# Reading a nanobody interface on a Tautomerase family protein

The target is a Tautomerase family protein from Oscillospiraceae, and the binder is a nanobody, a single antibody domain that reaches its target mainly through three loops, CDR1, CDR2 and CDR3. Every structure and every binding effect described here is computed, and none has been measured in a laboratory.

Target sequence: MPIITVSYEKGQFTGDGQALLHGVREALTAAFSLPPDDVFTLLRVYEPEYVRFPKGQETSILVEVSCFSGRSAEQKERFFQLAARAVTDVGGDAEHMLAVVHDITMENWGVWGGQSAKKAFAPK

Starting nanobody sequence: QVQLQESGGGLVQAGGSLRLSCAASGIFINTFLVAWYRQTPGKQRERIAIIDPDGDADYVDSVKGRFTISRDDAKNTMYLQMNSLIPEDTAVYYCNLIFPRWGGTEEFWGRGTQVTVSS

This is the structural model for those sequences.
């Protein structure tokens, strides 16, 4: 149940934002061996007055993933490569894709009306 | 296709030790909870040990201090070290992978390996 957030400045990426989200989700599910229906995806398109990227990087696409910890460096590298390809496939600037994977231990996940995931997913 | 294969079972004298292994294929175990169950004839399977992806383990009282669950995610394998075995430990031992999902859990089971502790 990872959470993916894709962010960019309106007008700097002009492709299909839903196609971009879909491609990044497919990149994650392939790299992390996840079922597609277990991934939350959010698109954040910022108006220019609410964003300031570094000079020369205004075309950036930010990809943030929050997930359970334990995935290998190799799995994360595969995700970065597949995500960059997904960005290129929809006309985005993959050279300015910045992707971050947040490894979050189970005790830091709240589920199902406020239960700790550490307790809620133990069978019985 | 996900497959789990237990090994390391067999006959051992009371006071002895065994190490069970469970090798997974078709899936990476590194974000799963991993458990060992055992079952004696006529009884329901009992979870005896569980270890989460963060390495925190828990045990039922009857094996605590004698059994140790571990995982080697690089080898896609989990283990149960069983020390100070007693005849009451005689059972079929099953490995179990638990995949946490928003809609609940999905579980995968091994075929089991027999452990027999003679007095």
């Amino acid at each position: 149940m990872p959470i993916i957030t894709v962010s960019y400045e309106k007008g700097q990426f002009t492709g299909d934002g839903q196609a971009l989200l879909h491609g990044v989700r497919e990149a994650l599910t392939a790299a992390f061996s996840l079922p597609p229906d277990d991934v939350f995806t959010l698109l954040r398109v910022y108006e220019p007055e609410y964003v300031r990227f570094p000079k020369g990087q205004e075309t950036s696409i930010l990809v943030e993933v929050s997930c359970f910890s334990g995935r290998s460096a190799e799995q994360k590298e595969r995700f970065f490569q597949l995500a960059a390809r997904a960005v290129t496939d929809v006309g985005g600037d993959a050279e300015h894709m910045l992707a971050v994977v947040h490894d979050i231990t189970m005790e830091n996940w709240g589920v199902w009306g406020g239960q700790s995931a550490k307790k809620a997913f133990a069978p019985k | 296709q996900v497959q789990l294969q237990e090994s390391g079972g067999g006959l051992v004298q009371a006071g002895g030790s065994l190490r069970l292994s469970c090798a997974a294929s078709g899936i990476f175990i590194n974000t799963f909870l991993v458990a060992w169950y055992r079952q004696t004839p006529g009884k329901q399977r009992e979870r005896i040990a569980i270890i989460d992806p963060d390495g925190d383990a828990d045990y039922v009282d009857s094996v605590k201090g004698r059994f140790t669950i571990s995982r080697d995610d690089a080898k896609n394998t989990m283990y149960l070290q069983m020390n100070s075995l007693i005849p009451e430990d005689t059972a079929v031992y099953y490995c179990n992978l638990i995949f946490p999902r928003w809609g609940g859990t999905e579980e995968f089971w091994g075929r089991g390996t027999q452990v027999t502790v003679s007095s």

Residues are numbered sequentially along each chain as shown. In the starting design, all three loops touch the target. In CDR3, the binder's W102 lies among the target's M1, F40, V111 and W112, while its backbone hydrogen-bonds to D38 and W112. The binder's P100 meets the target's F68 and F121. In CDR1, the binder's L33 rests against M106 and F121 of the target, and the side chain of N30 hydrogen-bonds to the backbone of G70 and to Q75. In CDR2, the binder's D52 and D56 form salt bridges with the target's K118. From the framework, the side chain of R47 hydrogen-bonds to the backbone of the target's P123.

Each question below applies one or two replacements to the best design so far, which at first is the starting design.

1. What happens when CDR3 takes W102E and G104A together? The pair is predicted to impair binding, so neither replacement is kept. The binder's W102 sits among the target's M1, F40, V111 and W112, whereas G104 only grazes W112 and F121. With both changed, the model no longer places either residue with confidence. A likely reason is that a charged glutamate suits those hydrophobic neighbours poorly, though the pair does not separate the two effects.

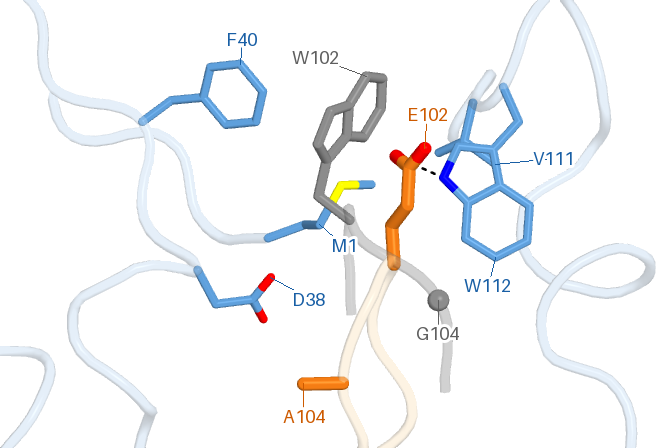
Close-up of W102E and G104A, with the old side chains in gray, the new ones in orange, and the target's M1, D38, F40, V111 and W112 in blue. The close-ups each come from a single predicted structure, whose polar contacts are dashed; the text goes by what most predictions agree on, which may be fewer bonds.

2. What does G104F do on its own, near the tip of CDR3? It is predicted to impair binding, and the glycine stays. The binder's G104 has only slight contact with the target's W112 and F121, and the model finds no reliable position for the phenylalanine that replaces it. Perhaps so large a side chain is hard to accommodate here, even with aromatic residues nearby.

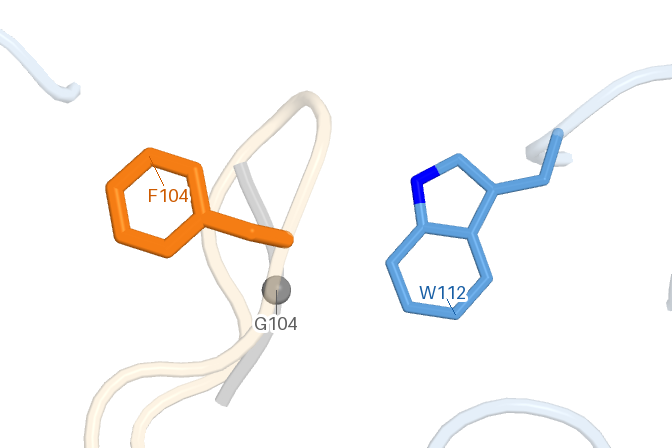
Close-up of G104F beside the target's W112.

3. How does the best design so far respond to F99L and G104R, both in CDR3? Binding is predicted to be impaired, and both replacements are dropped. The binder's F99 lies against the target's P35, and G104 lightly touches W112 and F121; neither new residue is placed with confidence. Bulk at position 104 may again be part of the problem, but this design cannot show how much is owed to the leucine.

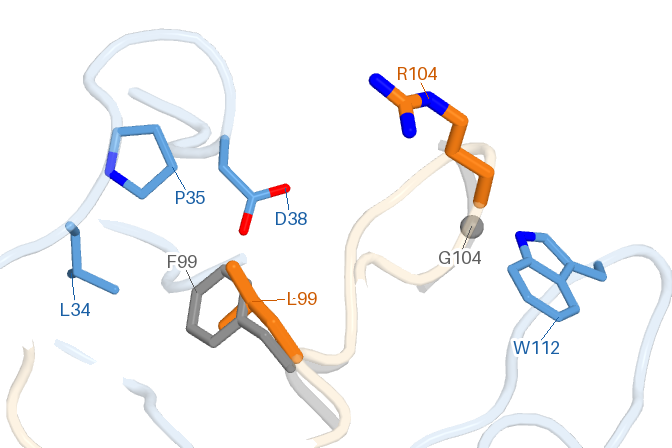
Close-up of F99L and G104R with the target's L34, P35, D38 and W112.

4. What follows from T31N in CDR1 combined with R101K in CDR3? Together they are predicted to improve binding, and both are carried forward. The binder's T31 only lies against the target's R71; N31 hydrogen-bonds to R71 and, through its side chain, to the backbone of F32 and S33. K101 stays beside the target's D38, as R101 did. The gain may come from the polar amide of N31, but the two replacements are not tested apart.

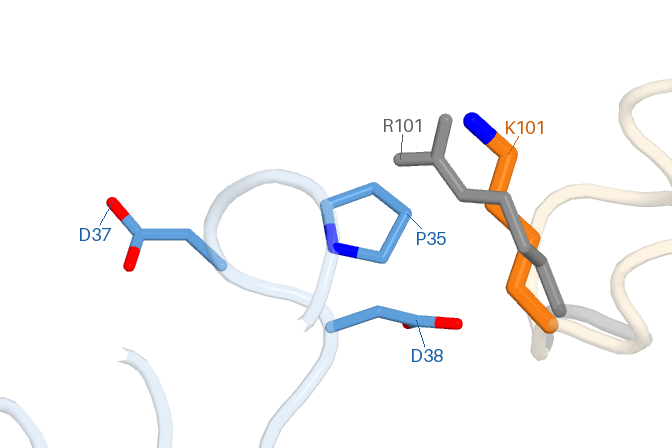
Close-up of R101K with the target's P35, D37 and D38.

5. What if L33, in CDR1, loses its side chain through L33G? This replacement is predicted to impair binding severely, and L33 is retained. In the best design so far, the binder's leucine nestles against the target's M106 and A122. The glycine version has no confidently predicted placement. The simplest inference is that the interface needs the hydrophobic bulk that glycine lacks.

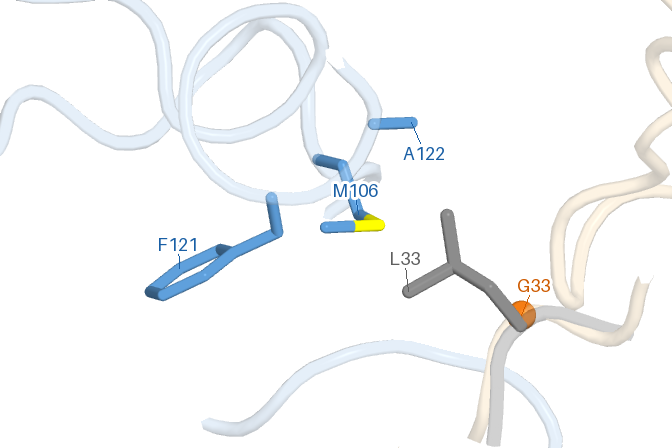
Close-up of L33G, with the variant laid onto the earlier design's pose, near the target's M106, F121 and A122.

6. Can D54E in CDR2 and F99I in CDR3 be taken on together? They are predicted to impair binding, so D54 and F99 remain. The binder's E54 keeps the contacts of D54 with the target's S69, T105 and M106 and adds a salt bridge with K118. I99, however, has no steady contact where F99 met L34 and P35, and N31 loses its hydrogen bonds to the backbone of F32 and S33. These losses may outweigh the new salt bridge, though the cause is not isolated.

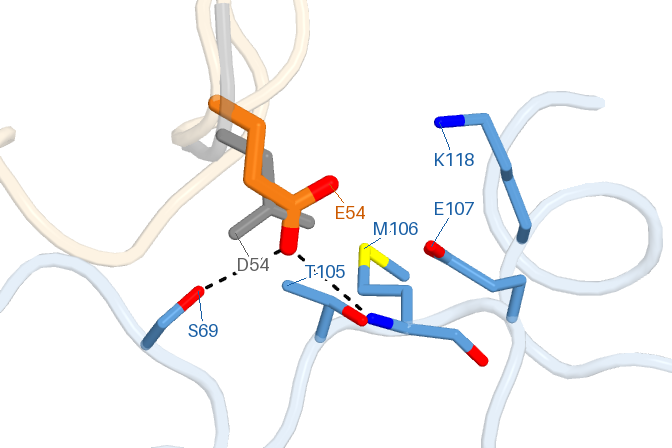
Close-up of D54E with the target's S69, T105, M106, E107 and K118.

7. What is the effect of D56A, a single replacement in CDR2? Binding is predicted to be impaired, and the aspartate stays. The binder's D56 forms a salt bridge with the target's K118, while A56 scarcely reaches it. Nearby, D54 also loses its hydrogen bond to the backbone of M106. Removing a negative charge that faces a lysine is the likely cost.

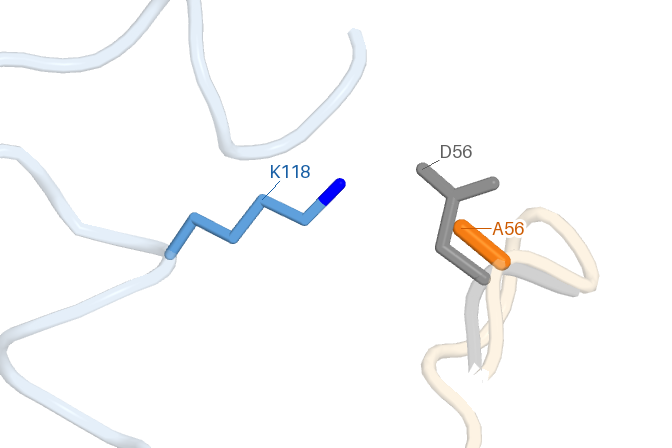
Close-up of D56A with the target's K118.

8. What does P53L change in the middle of CDR2? It is predicted to improve binding greatly, and L53 joins the best design so far. The binder's P53 had only marginal contact with the target's S69 and M106; L53 rests firmly against F68 and M106. Around it, D52 and D54 also come into contact with M106, and D54 gains a salt bridge with K118 while giving up its hydrogen bond with S69. Leucine's larger, flexible hydrophobic side chain probably suits F68 and M106 better.

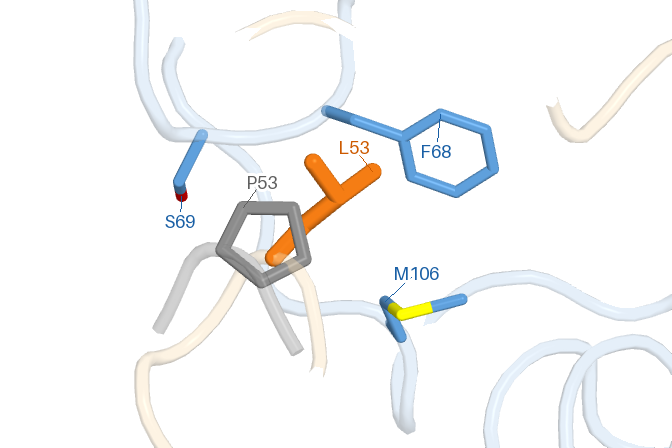
Close-up of P53L with the target's F68, S69 and M106.

9. How do L33R in CDR1 and G104I in CDR3 fare as a pair? They are predicted to impair binding severely, and neither is adopted. The binder's L33 touches the target's M106 and A122, and G104 makes slight contact with W112 and F121. Neither replacement receives a confident position. A positive charge is a poor match for M106 and A122, which may explain much of the loss, but G104I could also contribute.

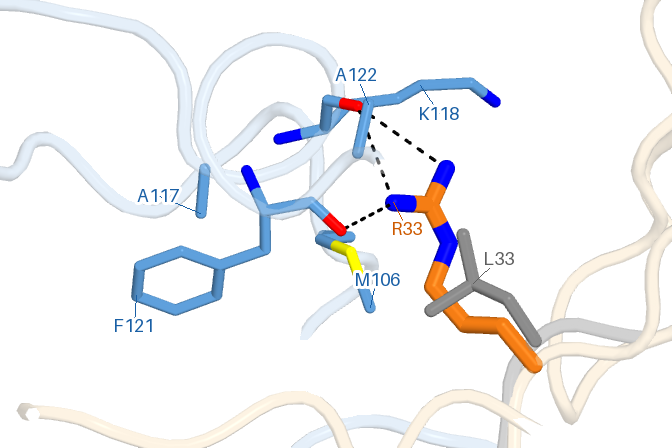
Close-up of L33R with the target's M106, A117, K118, F121 and A122.

10. What results from D54S in CDR2 together with W102F in CDR3? A severe loss of binding is predicted, and both original residues stay. The binder's S54 loses the salt bridge with the target's K118 and the contacts with T105 and M106, touching S69 instead. F102 still meets F40 and keeps its backbone hydrogen bond to D38, but misses M1, V111 and W112. The whole pose shifts, and N30 loses its contacts with G70 and Q75. Lost charge and lost aromatic size may both matter.

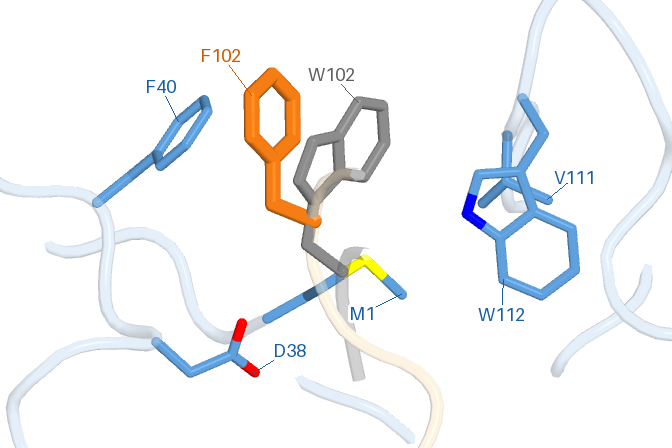
Close-up of W102F with the target's M1, D38, F40, V111 and W112.

11. What do G103S and T105P do to the end of CDR3? The pair is predicted to improve binding, and both replacements are carried forward. The binder's S103 gains only a faint contact with the target's D38, and P105 touches F121 much as T105 did. Elsewhere, K101 forms a salt bridge with D37, and L33 exchanges A122 for F121. These modest changes do not clearly explain the gain, nor show which replacement brings it.

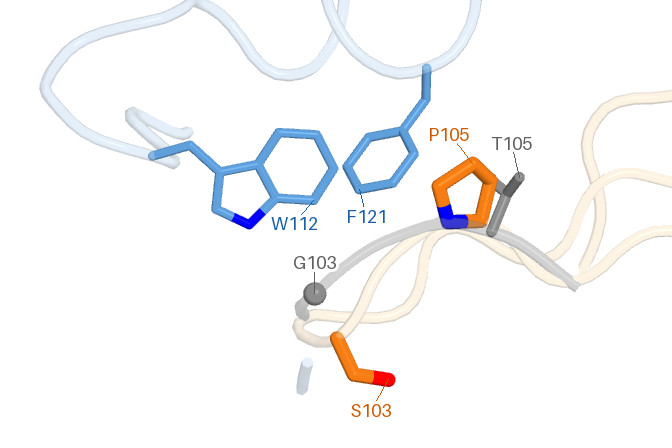
Close-up of T105P and G103S with the target's W112 and F121.

12. Can the best design so far accept L33I in CDR1 with D54T in CDR2? Binding is predicted to be severely impaired, so neither is kept. The binder's I33 still touches the target's M106 and F121, just as L33 does. T54, by contrast, loses the salt bridge with K118 and its contacts with T105 and M106, meeting only S69. N30 also loses its contacts with G70. The missing charge at position 54 is the likelier cause, although isoleucine is not cleared.

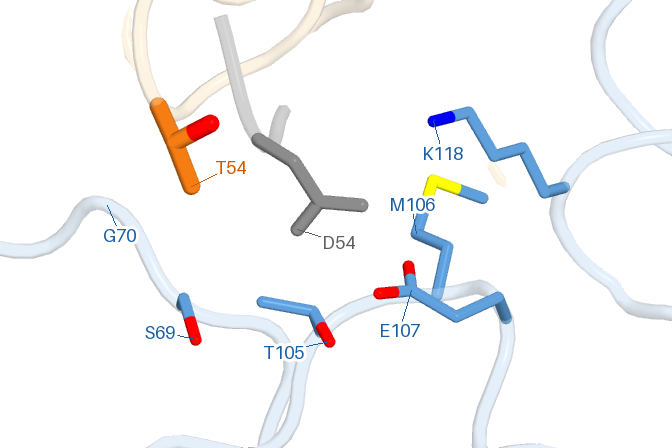
Close-up of D54T with the target's S69, G70, T105, M106, E107 and K118.

13. What happens with F28D in CDR1 and D58E in CDR2? The pair is predicted to leave binding about the same, and the best design so far keeps F28 and D58. The binder's F28 lies against the target's S33, and D28 hydrogen-bonds to that same serine. E58 only just reaches K124, with which D58 forms a salt bridge. The new polar contact might offset the weaker one, but the pair cannot confirm this.

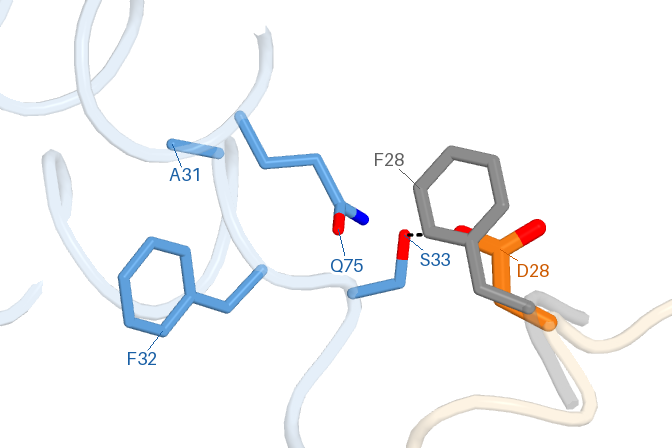
Close-up of F28D with the target's A31, F32, S33 and Q75.

14. How does CDR3 take P100R alongside W102Y? Together they are predicted to impair binding severely, and both are rejected. The side chain of the binder's R100 hydrogen-bonds to the backbone of the target's F121, but contact with F68 is gone. Y102 keeps M1, W112 and a backbone hydrogen bond to D38, yet loses F40 and V111. K101 also loses its salt bridge with D37. Tyrosine's smaller ring may fill the tryptophan's place incompletely, though P100R may share the blame.

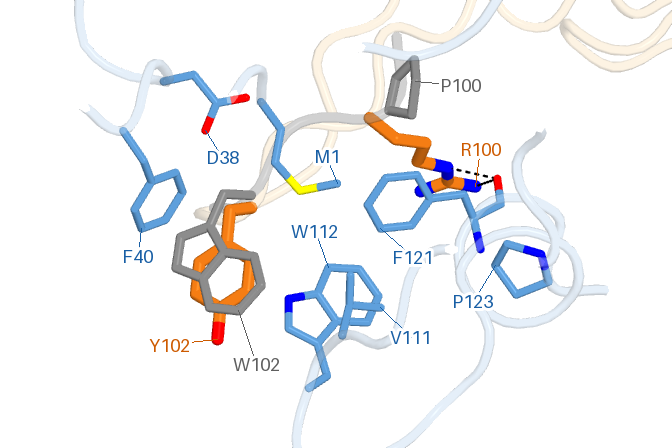
Close-up of W102Y and P100R with the target's M1, D38, F40, V111, W112, F121 and P123.

15. What if two CDR2 aspartates become amides, through D52Q and D58N? The predicted result is a severe loss of binding, and both aspartates stay. The binder's D52 has a salt bridge with the target's K118 and touches M106; Q52 only skims both. N58 has no steady contact where D58 paired with K124. Losing two negative charges opposite lysines is a plausible reason, but their shares remain unknown.

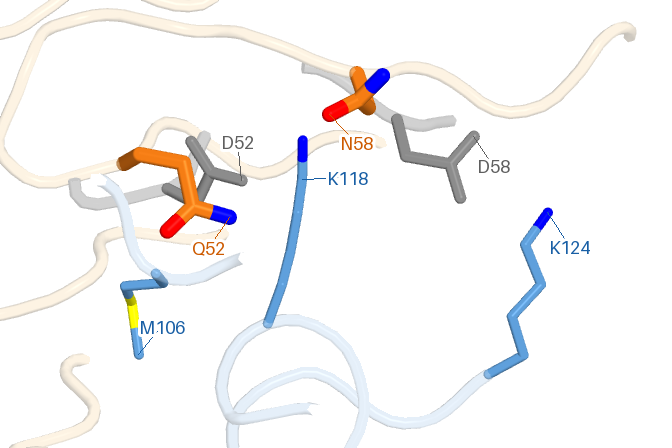
Close-up of D52Q and D58N with the target's M106, K118 and K124.

16. Do D54L in CDR2 and P100W in CDR3 work together? They are predicted to impair binding severely, and neither is retained. The binder's W100 reaches many target residues, among them M1, F68, W109, W112 and F121. L54, however, loses the salt bridge with K118 and sits by S69 and G70, the pose shifts, and N30 loses G70. The added aromatic contacts evidently do not compensate, perhaps because the charge at position 54 is gone.

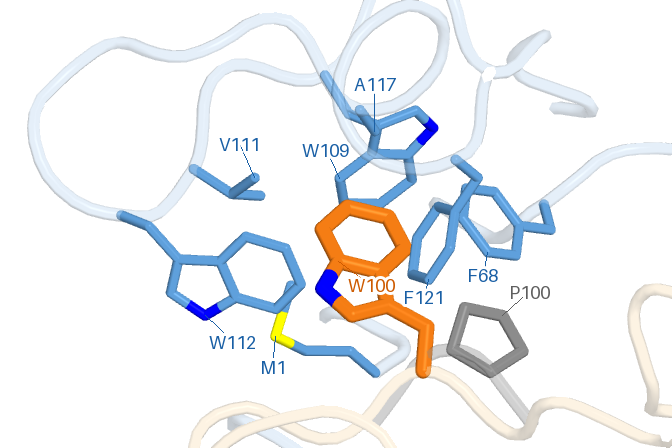
Close-up of P100W with the target's M1, F68, W109, V111, W112, A117 and F121.

17. What does N31D do, as a lone replacement in CDR1? It is predicted to impair binding, so N31 stays. The binder's D31 gains a salt bridge with the target's R71 but loses the hydrogen bonds that N31 makes to the backbone of F32 and S33. Contacts from F28 to S33 and from F99 to L34 disappear too. The new charge pair seemingly does not repay those losses.

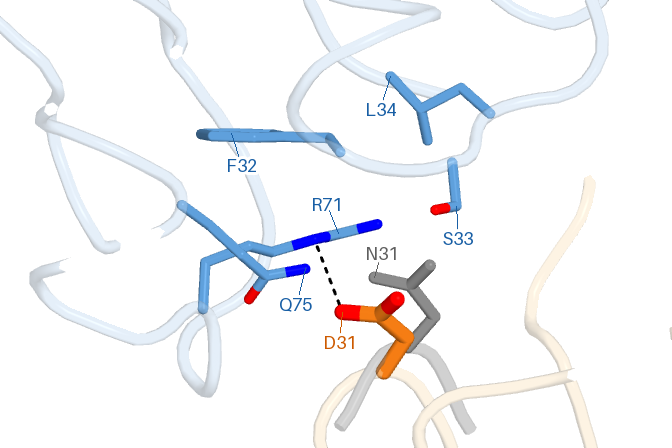
Close-up of N31D with the target's F32, S33, L34, R71 and Q75.

The overall best design carries T31N, P53L, R101K, G103S and T105P, and is predicted to bind far better than the starting design.

Final nanobody sequence: QVQLQESGGGLVQAGGSLRLSCAASGIFINNFLVAWYRQTPGKQRERIAIIDLDGDADYVDSVKGRFTISRDDAKNTMYLQMNSLIPEDTAVYYCNLIFPKWSGPEEFWGRGTQVTVSS

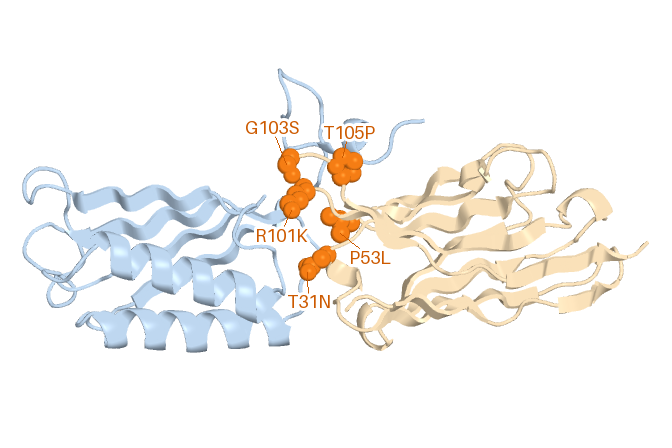
The whole final complex, with the target in pale blue, the binder in pale orange, and the side chains that differ from the start as orange spheres.

What does this target want from a binder? The predictions favor hydrophobic side chains facing its M106, F68 and F121. At position 53, leucine is clearly preferred to proline. At position 33, leucine is favored, and glycine is strongly disfavored; arginine and isoleucine also fail, but only in company.

Around the target's K118, the predictions favor negative charge. D56A alone is harmful, and every design that removes the charge from D52 or D54 does badly, though always with a second replacement. D58, facing K124, seems more tolerant of glutamate.

In CDR3, they favor keeping W102 among the target's M1, F40, V111 and W112: glutamate, phenylalanine and tyrosine all accompany losses, each in a pair. Keeping F99, P100 and G104 is also the safer course, and G104F is harmful by itself. At position 31, asparagine is favored over aspartate for its hydrogen bonds to the target's backbone. K101, S103 and P105 belong to improved designs, but their separate value is untested.

Above all, the predictions advise against trading an established contact for a new one on appearance alone: an extra salt bridge or a larger aromatic surface can still accompany weaker predicted binding.